# A Helical Minibinder Against the Methyltransferase TrmO

The target is TrmO from Chloroflexota, a tRNA methyltransferase that acts on the modified adenosine at position 37. The binder is a three-helix minibinder of 73 residues. Structures and outcomes alike are computed here, not measured in a laboratory.

Target sequence: MVLKPIARVKNNVKETGIRDWSKVVSELVFEPGFEEAIDGLEDFSHIIVLFWMHLFAGQEQTPLKTHPQMRTDLPLVGIFATRSPVRPNPIGIAVAKLVERKGNVLKVTVLDAIDGTPVIDIKPYFPGAPDTEVKVPDWVNKLQRYTLKMSV

Starting binder sequence: GREEGQKLYEEIMKKIGEVREYLSSMDAYYLAFIGFRYKNNGSKPDEKQKKELRKILKKIPEEHRKVFEKLLQ

Modelled complex:
């Protein structure tokens, strides 16, 4: 199975580190030939961005469990119950705020990806079904201050 | 798989916990990734990975860097 980038992240963030991603404006620069494929995305306030966390790629095996965010005050859980990039396929996911579209470029905020990050896929963000209760373990509420704001 | 790789990995994981406050979650994950990769298949970081490792190490106090610096040799 081979995944091909459809776009690339362009911003001023060259390195990982602590930052407020709501204040980072990023461009998703689409590969030639995809401009028509994003028609209509500009009608959504938010989009789902799937991106490749390439710094974590190329490993044969990964741990099957981790402390979320490597915080030992949080429980040790299976890797798939976290968003850790140390995983079999280091696919990142973000609900990004779509600011504008110009041609084959989408301008977004709240995308926790550094400059040059390959984008694998884009999907519109739909609101959840009415009356559907979403439940998370208590430790997730401890994470939101360190990784992403709640509006993601 | 060697005892040496497992021992170094355990030291790395313990040290990540001790210096967690100086790191973003992504940086902490990267240190764990490099440590696990070494433990699992014996591969020390390549030059690109060493460059990323050095950037992260500058964020933590020098007295805490020694265990990670073993990966740079």
């Amino acid at each position: 199975m081979v995944l091909k980038p459809i776009a690339r992240v362009k911003n001023n963030v060259k390195e990982t580190g602590i930052r407020d991603w709501s204040k980072v404006v990023s461009e998703l620069v689409f590969e030639p030939g995809f401009e028509e494929a994003i028609d209509g995305l500009e009608d959504f306030s938010h989009i789902i961005v799937l991106f490749w966390m390439h710094l974590f790629a190329g490993q044969e095996q990964t741990p099957l469990k981790t402390h979320p965010q490597m915080r030992t005050d949080l429980p040790l859980v299976g890797i798939f119950a976290t968003r850790s990039p140390v995983r079999p396929n280091p696919i990142g996911i973000a609900v990004a705020k779509l600011v504008e579209r110009k041609g084959n470029v989408l301008k977004v905020t709240v995308l926790d990806a550094i400059d040059g990050t390959p984008v694998i896929d884009i999907k519109p963000y739909f609101p959840g079904a009415p009356d559907t209760e979403v439940k998370v373990p208590d430790w997730v509420n401890k994470l939101q201050r360190y990784t992403l704001k709640m509006s993601v | 798989g060697r005892e040496e790789g497992q021992k170094l990995y355990e030291e790395i994981m313990k040290k990540i916990g001790e210096v967690r406050e100086y790191l973003s979650s992504m940086d902490a994950y990267y240190l764990a990734f490099i440590g696990f990769r070494y433990k699992n298949n014996g591969s020390k970081p390549d030059e690109k990975q060493k460059k990323e490792l050095r950037k992260i190490l500058k964020k933590i106090p020098e007295e805490h860097r020694k265990v990670f610096e073993k990966l740079l040799q």

What chemical problem does this site pose? It is made of loops and is mixed in character. Leu55, Phe56, Met70, Pro85 and Val86 of the target offer nonpolar surface, while Glu15, Thr16, Gln59, Gln61, Thr66 and Gln69 want polar partners, and stretches of loop backbone can also hydrogen bond. A binder must cover the first group without stranding the second. Each design below is compared with the baseline, the best design so far.

## 1. Positions 27, 29 and 30

If we introduce serine in place of Asp27, serine in place of Tyr29 and isoleucine in place of Tyr30, all on helix 2, should we expect the binder to improve?

Result: No, a decline is expected, and the baseline stays. Ser27 keeps the hydrogen bond to the target's Thr16. Tyr29 covers Phe56, Gln69, Met70, Ser84, Pro85 and Val86 and bonds to the backbone of Gln69; Ser29 reaches only Phe56 and Pro85. Ile30 keeps Phe56 but loses Leu55. The likely reason is lost aromatic surface, though the substitutions come together.

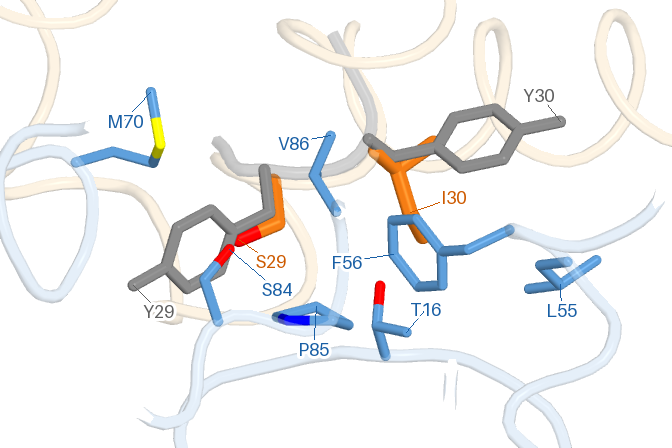
Serine in place of Tyr29 and isoleucine in place of Tyr30, near target Phe56, Met70 and Pro85; old side chains are gray, new ones orange and target residues blue. Throughout, dashed lines are the polar contacts of just the one model drawn; the text follows the consensus of the predictions, so the two can differ.

## 2. Positions 20, 29 and 59

Would the variant with isoleucine in place of Arg20 (helix 1), phenylalanine in place of Tyr29 (helix 2) and aspartate in place of Lys59 (helix 3) bind the target more tightly or more loosely than the baseline?

Result: More loosely, by prediction, so the baseline stays. Phe29 keeps all of tyrosine's packing but loses the hydrogen bond to the backbone of the target's Gln69. Arg20 gives up its own bond to that backbone, and Ile20 packs only on Met70. Lys59's bond to the backbone of Thr16 also goes. Three lost polar contacts plausibly explain the decline, but their shares cannot be separated.

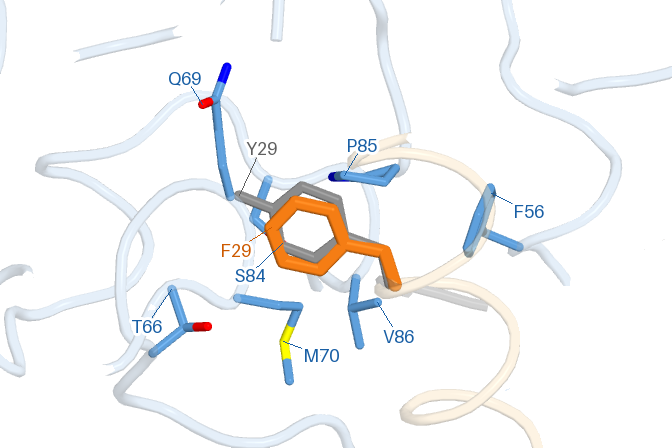
Phenylalanine in place of Tyr29, with target Phe56, Gln69, Met70 and Pro85 among the residues drawn.

## 3. Positions 27, 29 and 33

Are lysine in place of Asp27, histidine in place of Tyr29 and isoleucine in place of Phe33, all on helix 2, likely to make the binder stickier toward the target?

Result: No, it is predicted to be much less sticky, and the baseline stays. The model cannot place this binder with any certainty, so the new contacts cannot be read. In the baseline, Asp27 bonds to the target's Thr16, Tyr29 covers Phe56 and Met70, and Phe33 packs on Phe56, Gln59 and Val86. Which loss matters most is unknown.

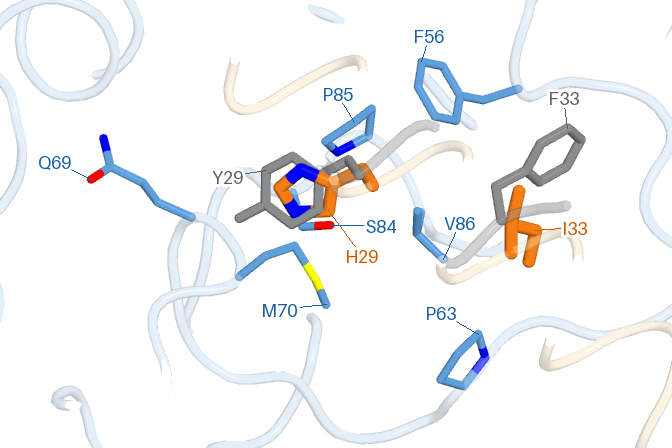
Histidine in place of Tyr29 and isoleucine in place of Phe33, with target Phe56, Met70 and Val86 among the residues drawn.

## 4. Positions 9, 13 and 25

If we introduce tryptophan in place of Tyr9 and glutamine in place of Met13, both on helix 1, and aspartate in place of Ser25 at the start of helix 2, should we expect the binder to improve?

Result: Yes, improvement is expected, and this design becomes the baseline. Tyr9 only grazes the target's Pro63; Trp9 packs on Pro63, Thr66, Met70 and Val86 and hydrogen bonds to Thr66. Gln13 keeps Met13's packing on Met70 and adds bonds to Thr66 and the backbone of His67. Asp25 bonds to Gln69, where serine packed. Nearby, Gln6 now bonds to the backbone of Leu64 and Lys65. A broad aromatic ring and a polar side chain seem to suit this mixed patch, though no single substitution can be credited.

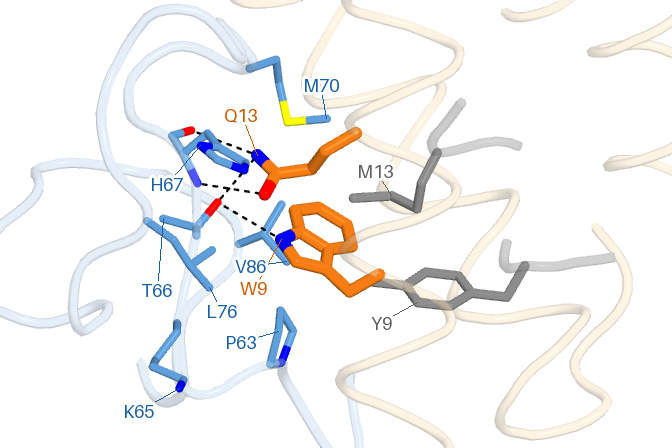
Tryptophan in place of Tyr9 and glutamine in place of Met13, with target Pro63, Thr66, His67 and Met70 among the residues drawn.

## 5. Positions 2, 10 and 36

Would the variant with tryptophan in place of Arg2 and of Glu10, on helix 1, and histidine in place of Phe36, on helix 2, bind more tightly or more loosely than the baseline?

Result: More loosely, by prediction, and the baseline stays. Trp2 keeps Arg2's packing on the target's Leu64 and adds Gln61, and Trp10 still packs on Leu76. His36 exchanges packing on Pro63 for a hydrogen bond to Gln59. These contacts do not clearly account for the decline.

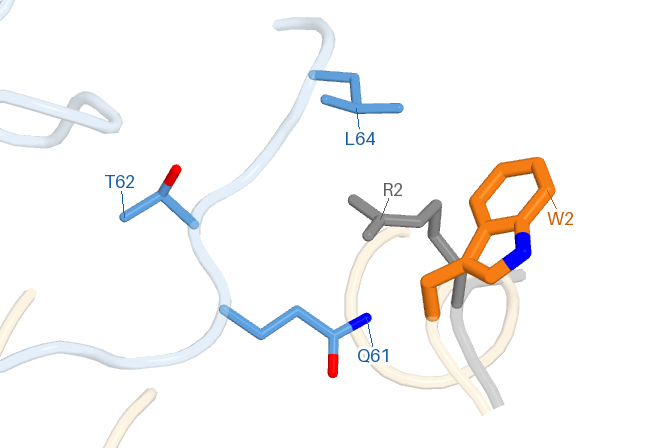
Tryptophan in place of Arg2, with target Gln61, Thr62 and Leu64.

## 6. Positions 22, 36 and 54

Are lysine in place of Tyr22 (helix 1), tryptophan in place of Phe36 (helix 2) and lysine in place of Arg54 (helix 3) likely to make the binder stickier toward the target?

Result: Yes, it is predicted to be stickier, and this design becomes the baseline. Phe36 packs on the target's Pro63 alone, whereas Trp36 spreads over Gln59, Gln61, Thr62 and Pro63. Position 22 keeps its backbone hydrogen bond to Arg19, and position 54 has no steady contact before or after. Tryptophan's larger surface is the likeliest reason, though it is not tested alone.

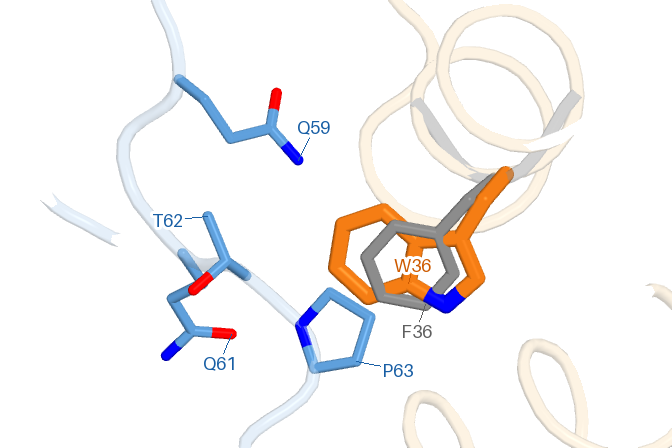
Tryptophan in place of Phe36, with target Gln59, Gln61, Thr62 and Pro63.

## 7. Positions 2, 24 and 30

If we introduce methionine in place of Arg2 (helix 1), arginine in place of Ser24 (the loop between helices 1 and 2) and glutamine in place of Tyr30 (helix 2), should we expect the binder to improve?

Result: No, a large decline is expected, and the baseline stays. Met2 loses the target's Leu64. Ser24 bonds to the backbone of Thr16 and packs on Gly17; Arg24 packs on Ile18 instead. Gln30 gains a bond to Thr16 but loses Leu55. The backbone bonds from Glu21 and Lys22 to Arg19 also vanish. Perhaps a large, charged arginine fits poorly where a small serine sat.

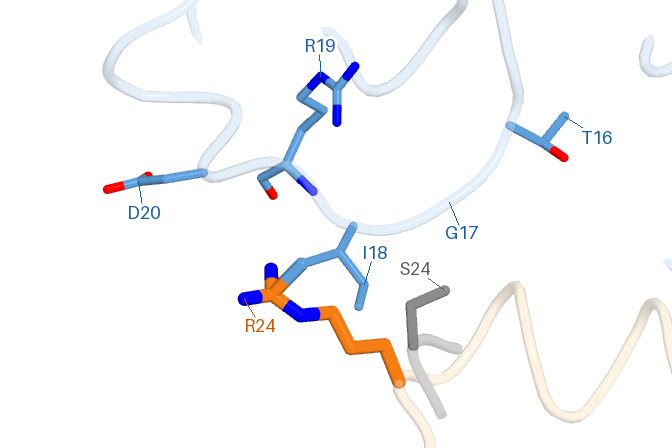
Arginine in place of Ser24, with target Thr16, Gly17, Ile18, Arg19 and Asp20.

## 8. Positions 28, 41 and 55

Would the variant with tyrosine in place of Ala28 and aspartate in place of Asn41, on helix 2, and arginine in place of Lys55, on helix 3, bind more tightly or more loosely than the baseline?

Result: Far more loosely, by prediction, and the baseline stays. Tyr28 gains contacts, keeping the target's Met70 and adding packing and a backbone bond at Gln69. Yet the whole binder shifts, and Gln6 loses its bonds to the backbone of Leu64 and Lys65. Arg55 still packs on Glu15 but without lysine's salt bridge. Asp41, like Asn41, makes only slight contact. Tyrosine may simply be too large for alanine's place.

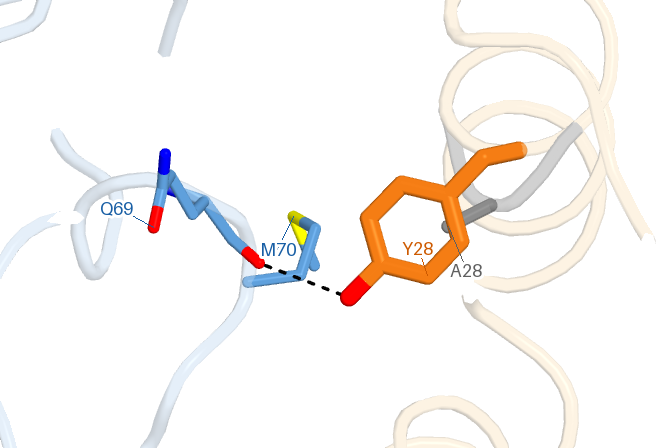
Tyrosine in place of Ala28, with target Gln69 and Met70.

## 9. Positions 6, 24 and 52

Are methionine in place of Gln6 (helix 1), leucine in place of Ser24 (the loop) and tyrosine in place of Glu52 (helix 3) likely to make the binder stickier toward the target?

Result: No, it is predicted to be much less sticky, and the baseline stays. No trustworthy placement emerges, so the new contacts stay unknown. In the baseline all three residues hydrogen bond to the target's backbone: Gln6 at Leu64 and Lys65, Ser24 and Glu52 at Thr16. Replacing them with less polar side chains probably costs those bonds.

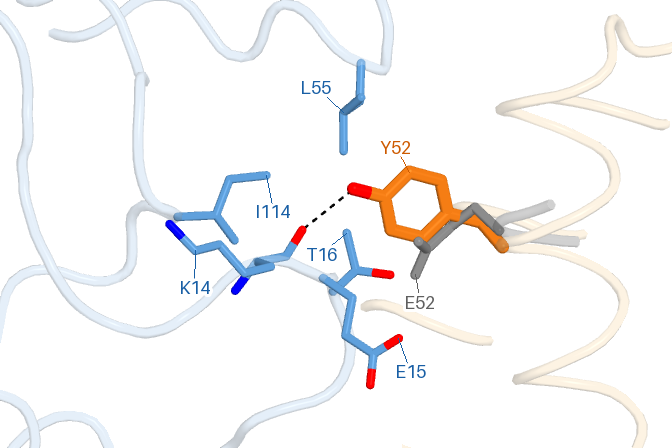
Tyrosine in place of Glu52, with target Glu15, Thr16 and Leu55 among the residues drawn.

## 10. Positions 27, 29 and 33

If we introduce glutamate in place of Asp27, valine in place of Tyr29 and asparagine in place of Phe33, all on helix 2, should we expect the binder to improve?

Result: No meaningful change is expected, and the baseline stays. Glu27 loses the hydrogen bond to the target's Thr16 but packs on Thr16 and Gly17. Val29 keeps Phe56, Met70 and Pro85 while losing Gln69 and Ser84. Asn33 keeps Phe56 and Val86 and turns packing on Gln59 into a hydrogen bond. Gains and losses may roughly cancel.

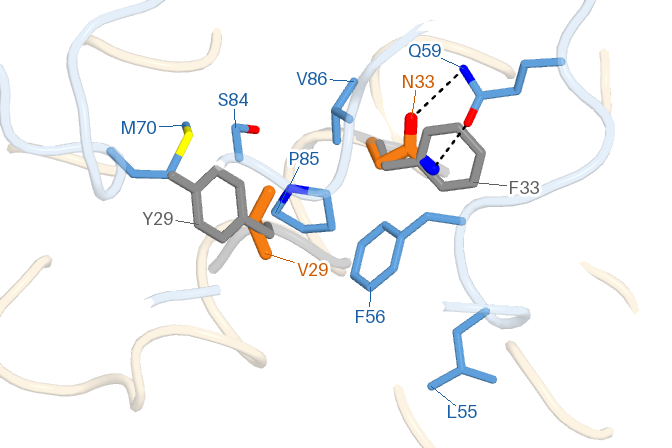
Valine in place of Tyr29 and asparagine in place of Phe33, with target Phe56, Gln59, Met70 and Val86 among the residues drawn.

## 11. Positions 9, 13 and 52

Would the variant with tyrosine in place of Trp9 and leucine in place of Gln13, on helix 1, and isoleucine in place of Glu52, on helix 3, bind more tightly or more loosely than the baseline?

Result: Far more loosely, by prediction, and the baseline stays. Tyr9 has no steady contact, Leu13 only brushes the target's Met70 and Thr72, and Ile52 only brushes Leu55. The bonds to Thr66, Thr16 and the backbone of His67 disappear, as do Gln6's. Nonpolar side chains cannot replace the hydrogen bonds of Gln13 and Glu52, a likely part of the loss.

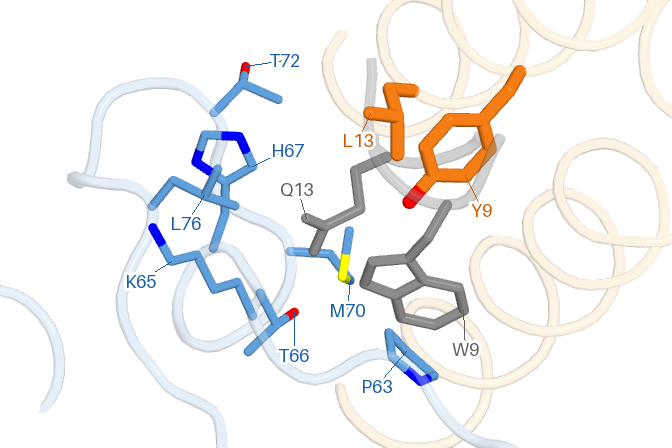
Tyrosine in place of Trp9 and leucine in place of Gln13, with target Pro63, Thr66, His67 and Met70 among the residues drawn.

## 12. Positions 9, 13 and 31

Are tyrosine in place of Trp9 and methionine in place of Gln13, on helix 1, and isoleucine in place of Leu31, on helix 2, likely to make the binder stickier toward the target?

Result: No, it is predicted to be much less sticky, and the baseline stays. Tyr9 again finds no steady contact, and Met13 packs only on the target's Met70. Position 31 touches nothing steadily either way. The binder shifts and Gln6's backbone bonds go. The losses at 9 and 13 are the likeliest cause, but they remain a pair.

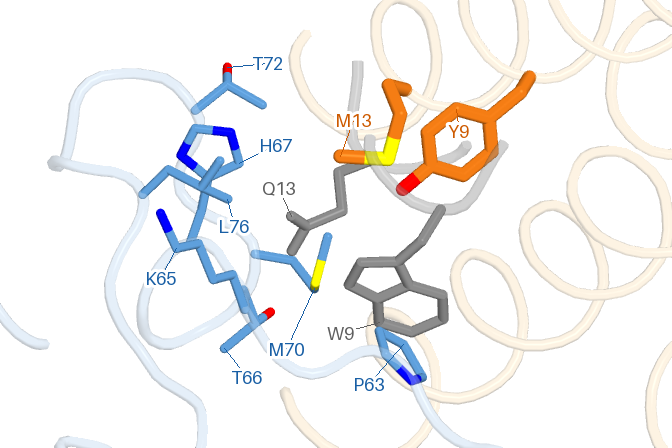
Tyrosine in place of Trp9 and methionine in place of Gln13, with target Pro63, Thr66, His67 and Met70 among the residues drawn.

## 13. Positions 13, 29 and 52

If we introduce methionine in place of Gln13 (helix 1), glutamate in place of Tyr29 (helix 2) and phenylalanine in place of Glu52 (helix 3), should we expect the binder to improve?

Result: No, a large decline is expected, and the baseline stays. Met13 again keeps only the target's Met70. Glu29 gains a bond to Ser84 but loses Gln69. Phe52 packs on Thr16 and Leu55 without glutamate's hydrogen bonds. The binder shifts and Gln6's bonds vanish. Lost polar contacts at 13 and 52 plausibly contribute.

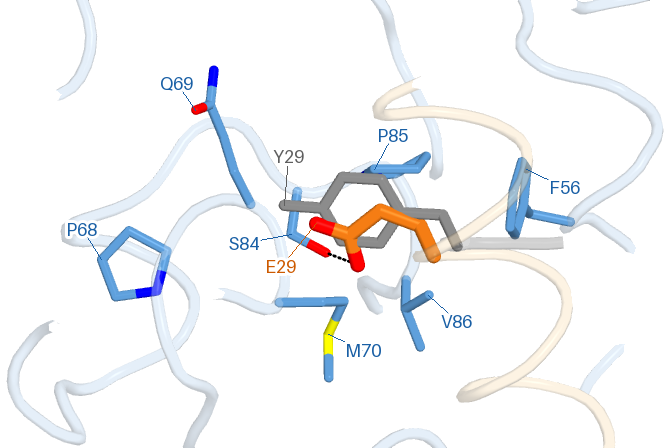
Glutamate in place of Tyr29, with target Phe56, Gln69, Met70 and Ser84 among the residues drawn.

## 14. Positions 6, 10 and 33

Would the variant with glutamate in place of Gln6 and isoleucine in place of Glu10, on helix 1, and leucine in place of Phe33, on helix 2, bind more tightly or more loosely than the baseline?

Result: More loosely, by prediction, and the baseline stays. Glu6 keeps both backbone bonds, Ile10 still packs on the target's Leu76, and Leu33 still covers Phe56, Gln59 and Val86. Elsewhere, Glu21 and Lys22 lose their backbone bonds to Arg19. The contacts at the substituted positions do not explain the decline.

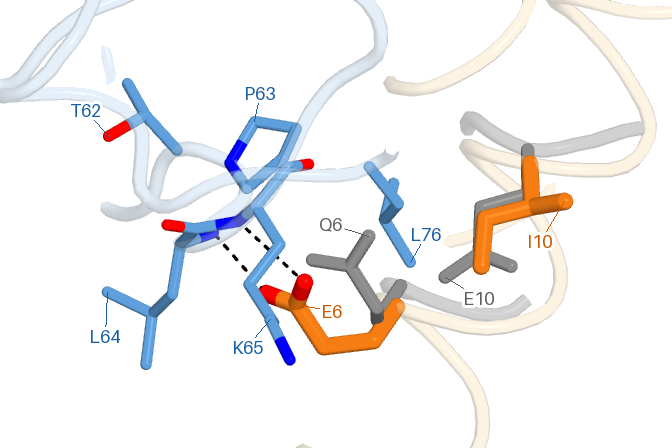
Glutamate in place of Gln6 and isoleucine in place of Glu10, with target Leu64, Lys65 and Leu76 among the residues drawn.

## 15. Positions 22, 26 and 32

Are tryptophan in place of Lys22 (helix 1) and asparagine in place of Met26 and tyrosine in place of Ala32 (both helix 2) likely to make the binder stickier toward the target?

Result: No, it is predicted to be much less sticky, and the baseline stays. Met26 packs on the target's Thr16, Phe56 and Ile114; Asn26 keeps only Phe56. Trp22 loses the backbone bond to Arg19, while Tyr32 adds Pro63 to Met70. The binder shifts and Gln6's bonds go. Asparagine, smaller and more polar, probably suits this nonpolar spot less well.

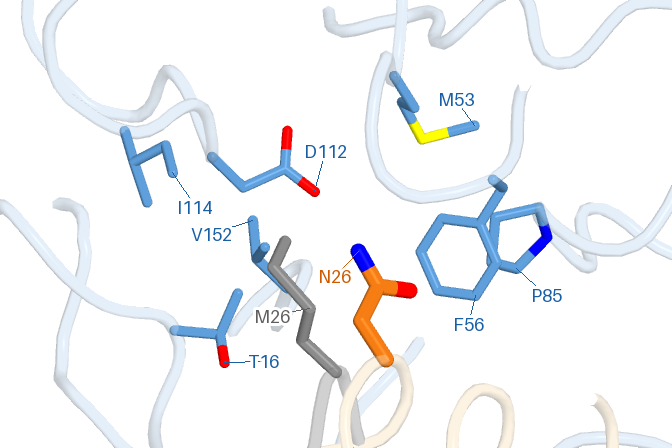
Asparagine in place of Met26, with target Thr16, Phe56 and Ile114 among the residues drawn.

## 16. Positions 20, 27 and 36

If we introduce histidine in place of Arg20 (helix 1), and glutamine in place of Asp27 and serine in place of Trp36 (both helix 2), should we expect the binder to improve?

Result: No, a large decline is expected, and the baseline stays. Ser36 keeps only the target's Pro63 from tryptophan's four contacts. His20 packs on Arg71 but loses Met70 and the bond to the backbone of Gln69. Gln27 loses its bond to Thr16. Serine's small size likely matters, alongside the lost polar contacts.

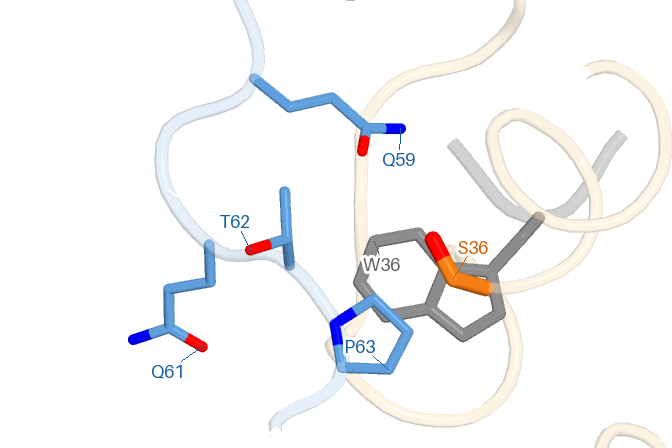
Serine in place of Trp36, with target Gln59, Gln61, Thr62 and Pro63.

## The best design

The best design is the one from section 6, carrying the substitutions at 9, 13, 25, 22, 36 and 54. It is predicted to be far better than the start.

Final binder sequence: GREEGQKLWEEIQKKIGEVREKLSDMDAYYLAFIGWRYKNNGSKPDEKQKKELKKILKKIPEEHRKVFEKLLQ

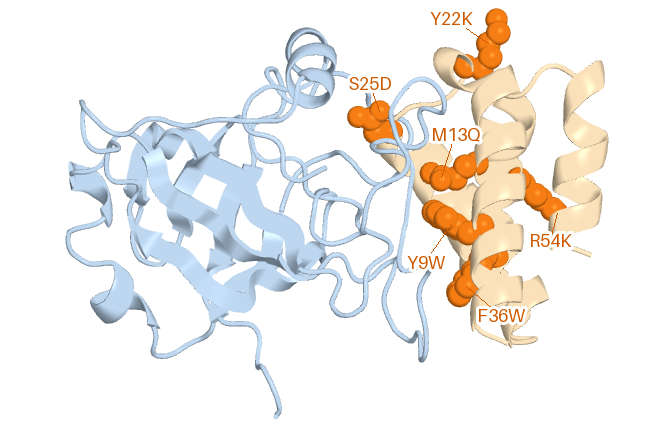
The whole final complex, with the target pale blue, the binder pale orange and the side chains that differ from the start shown as orange spheres.

## What does this target want from a binder?

The predictions favor a broad aromatic at 9 and 36. Tryptophan appears in both improved designs, and smaller replacements accompany declines, always with other substitutions. They favor glutamine at 13, since leucine and methionine there go with large declines, and at 6, where even glutamate, which keeps the bonds, sits in a weaker design.

Around the target's Thr16, they favor a small polar residue at 24 and glutamate at 52; every replacement tried at either belongs to a far weaker design. Arg20 and Tyr30 also look worth keeping. Tyr29 covers much of the nonpolar patch, but valine there appears in a design predicted to be equal, so tyrosine is not strictly required. Positions 27 and 33 also tolerate change in that design, yet not in others.

What should be avoided? The predictions advise against trading hydrogen-bonding side chains for nonpolar ones near exposed backbone, shrinking the large side chain at 36, and placing tyrosine at Ala28 or Ala32. As substitutions came in threes, these remain leanings rather than rules.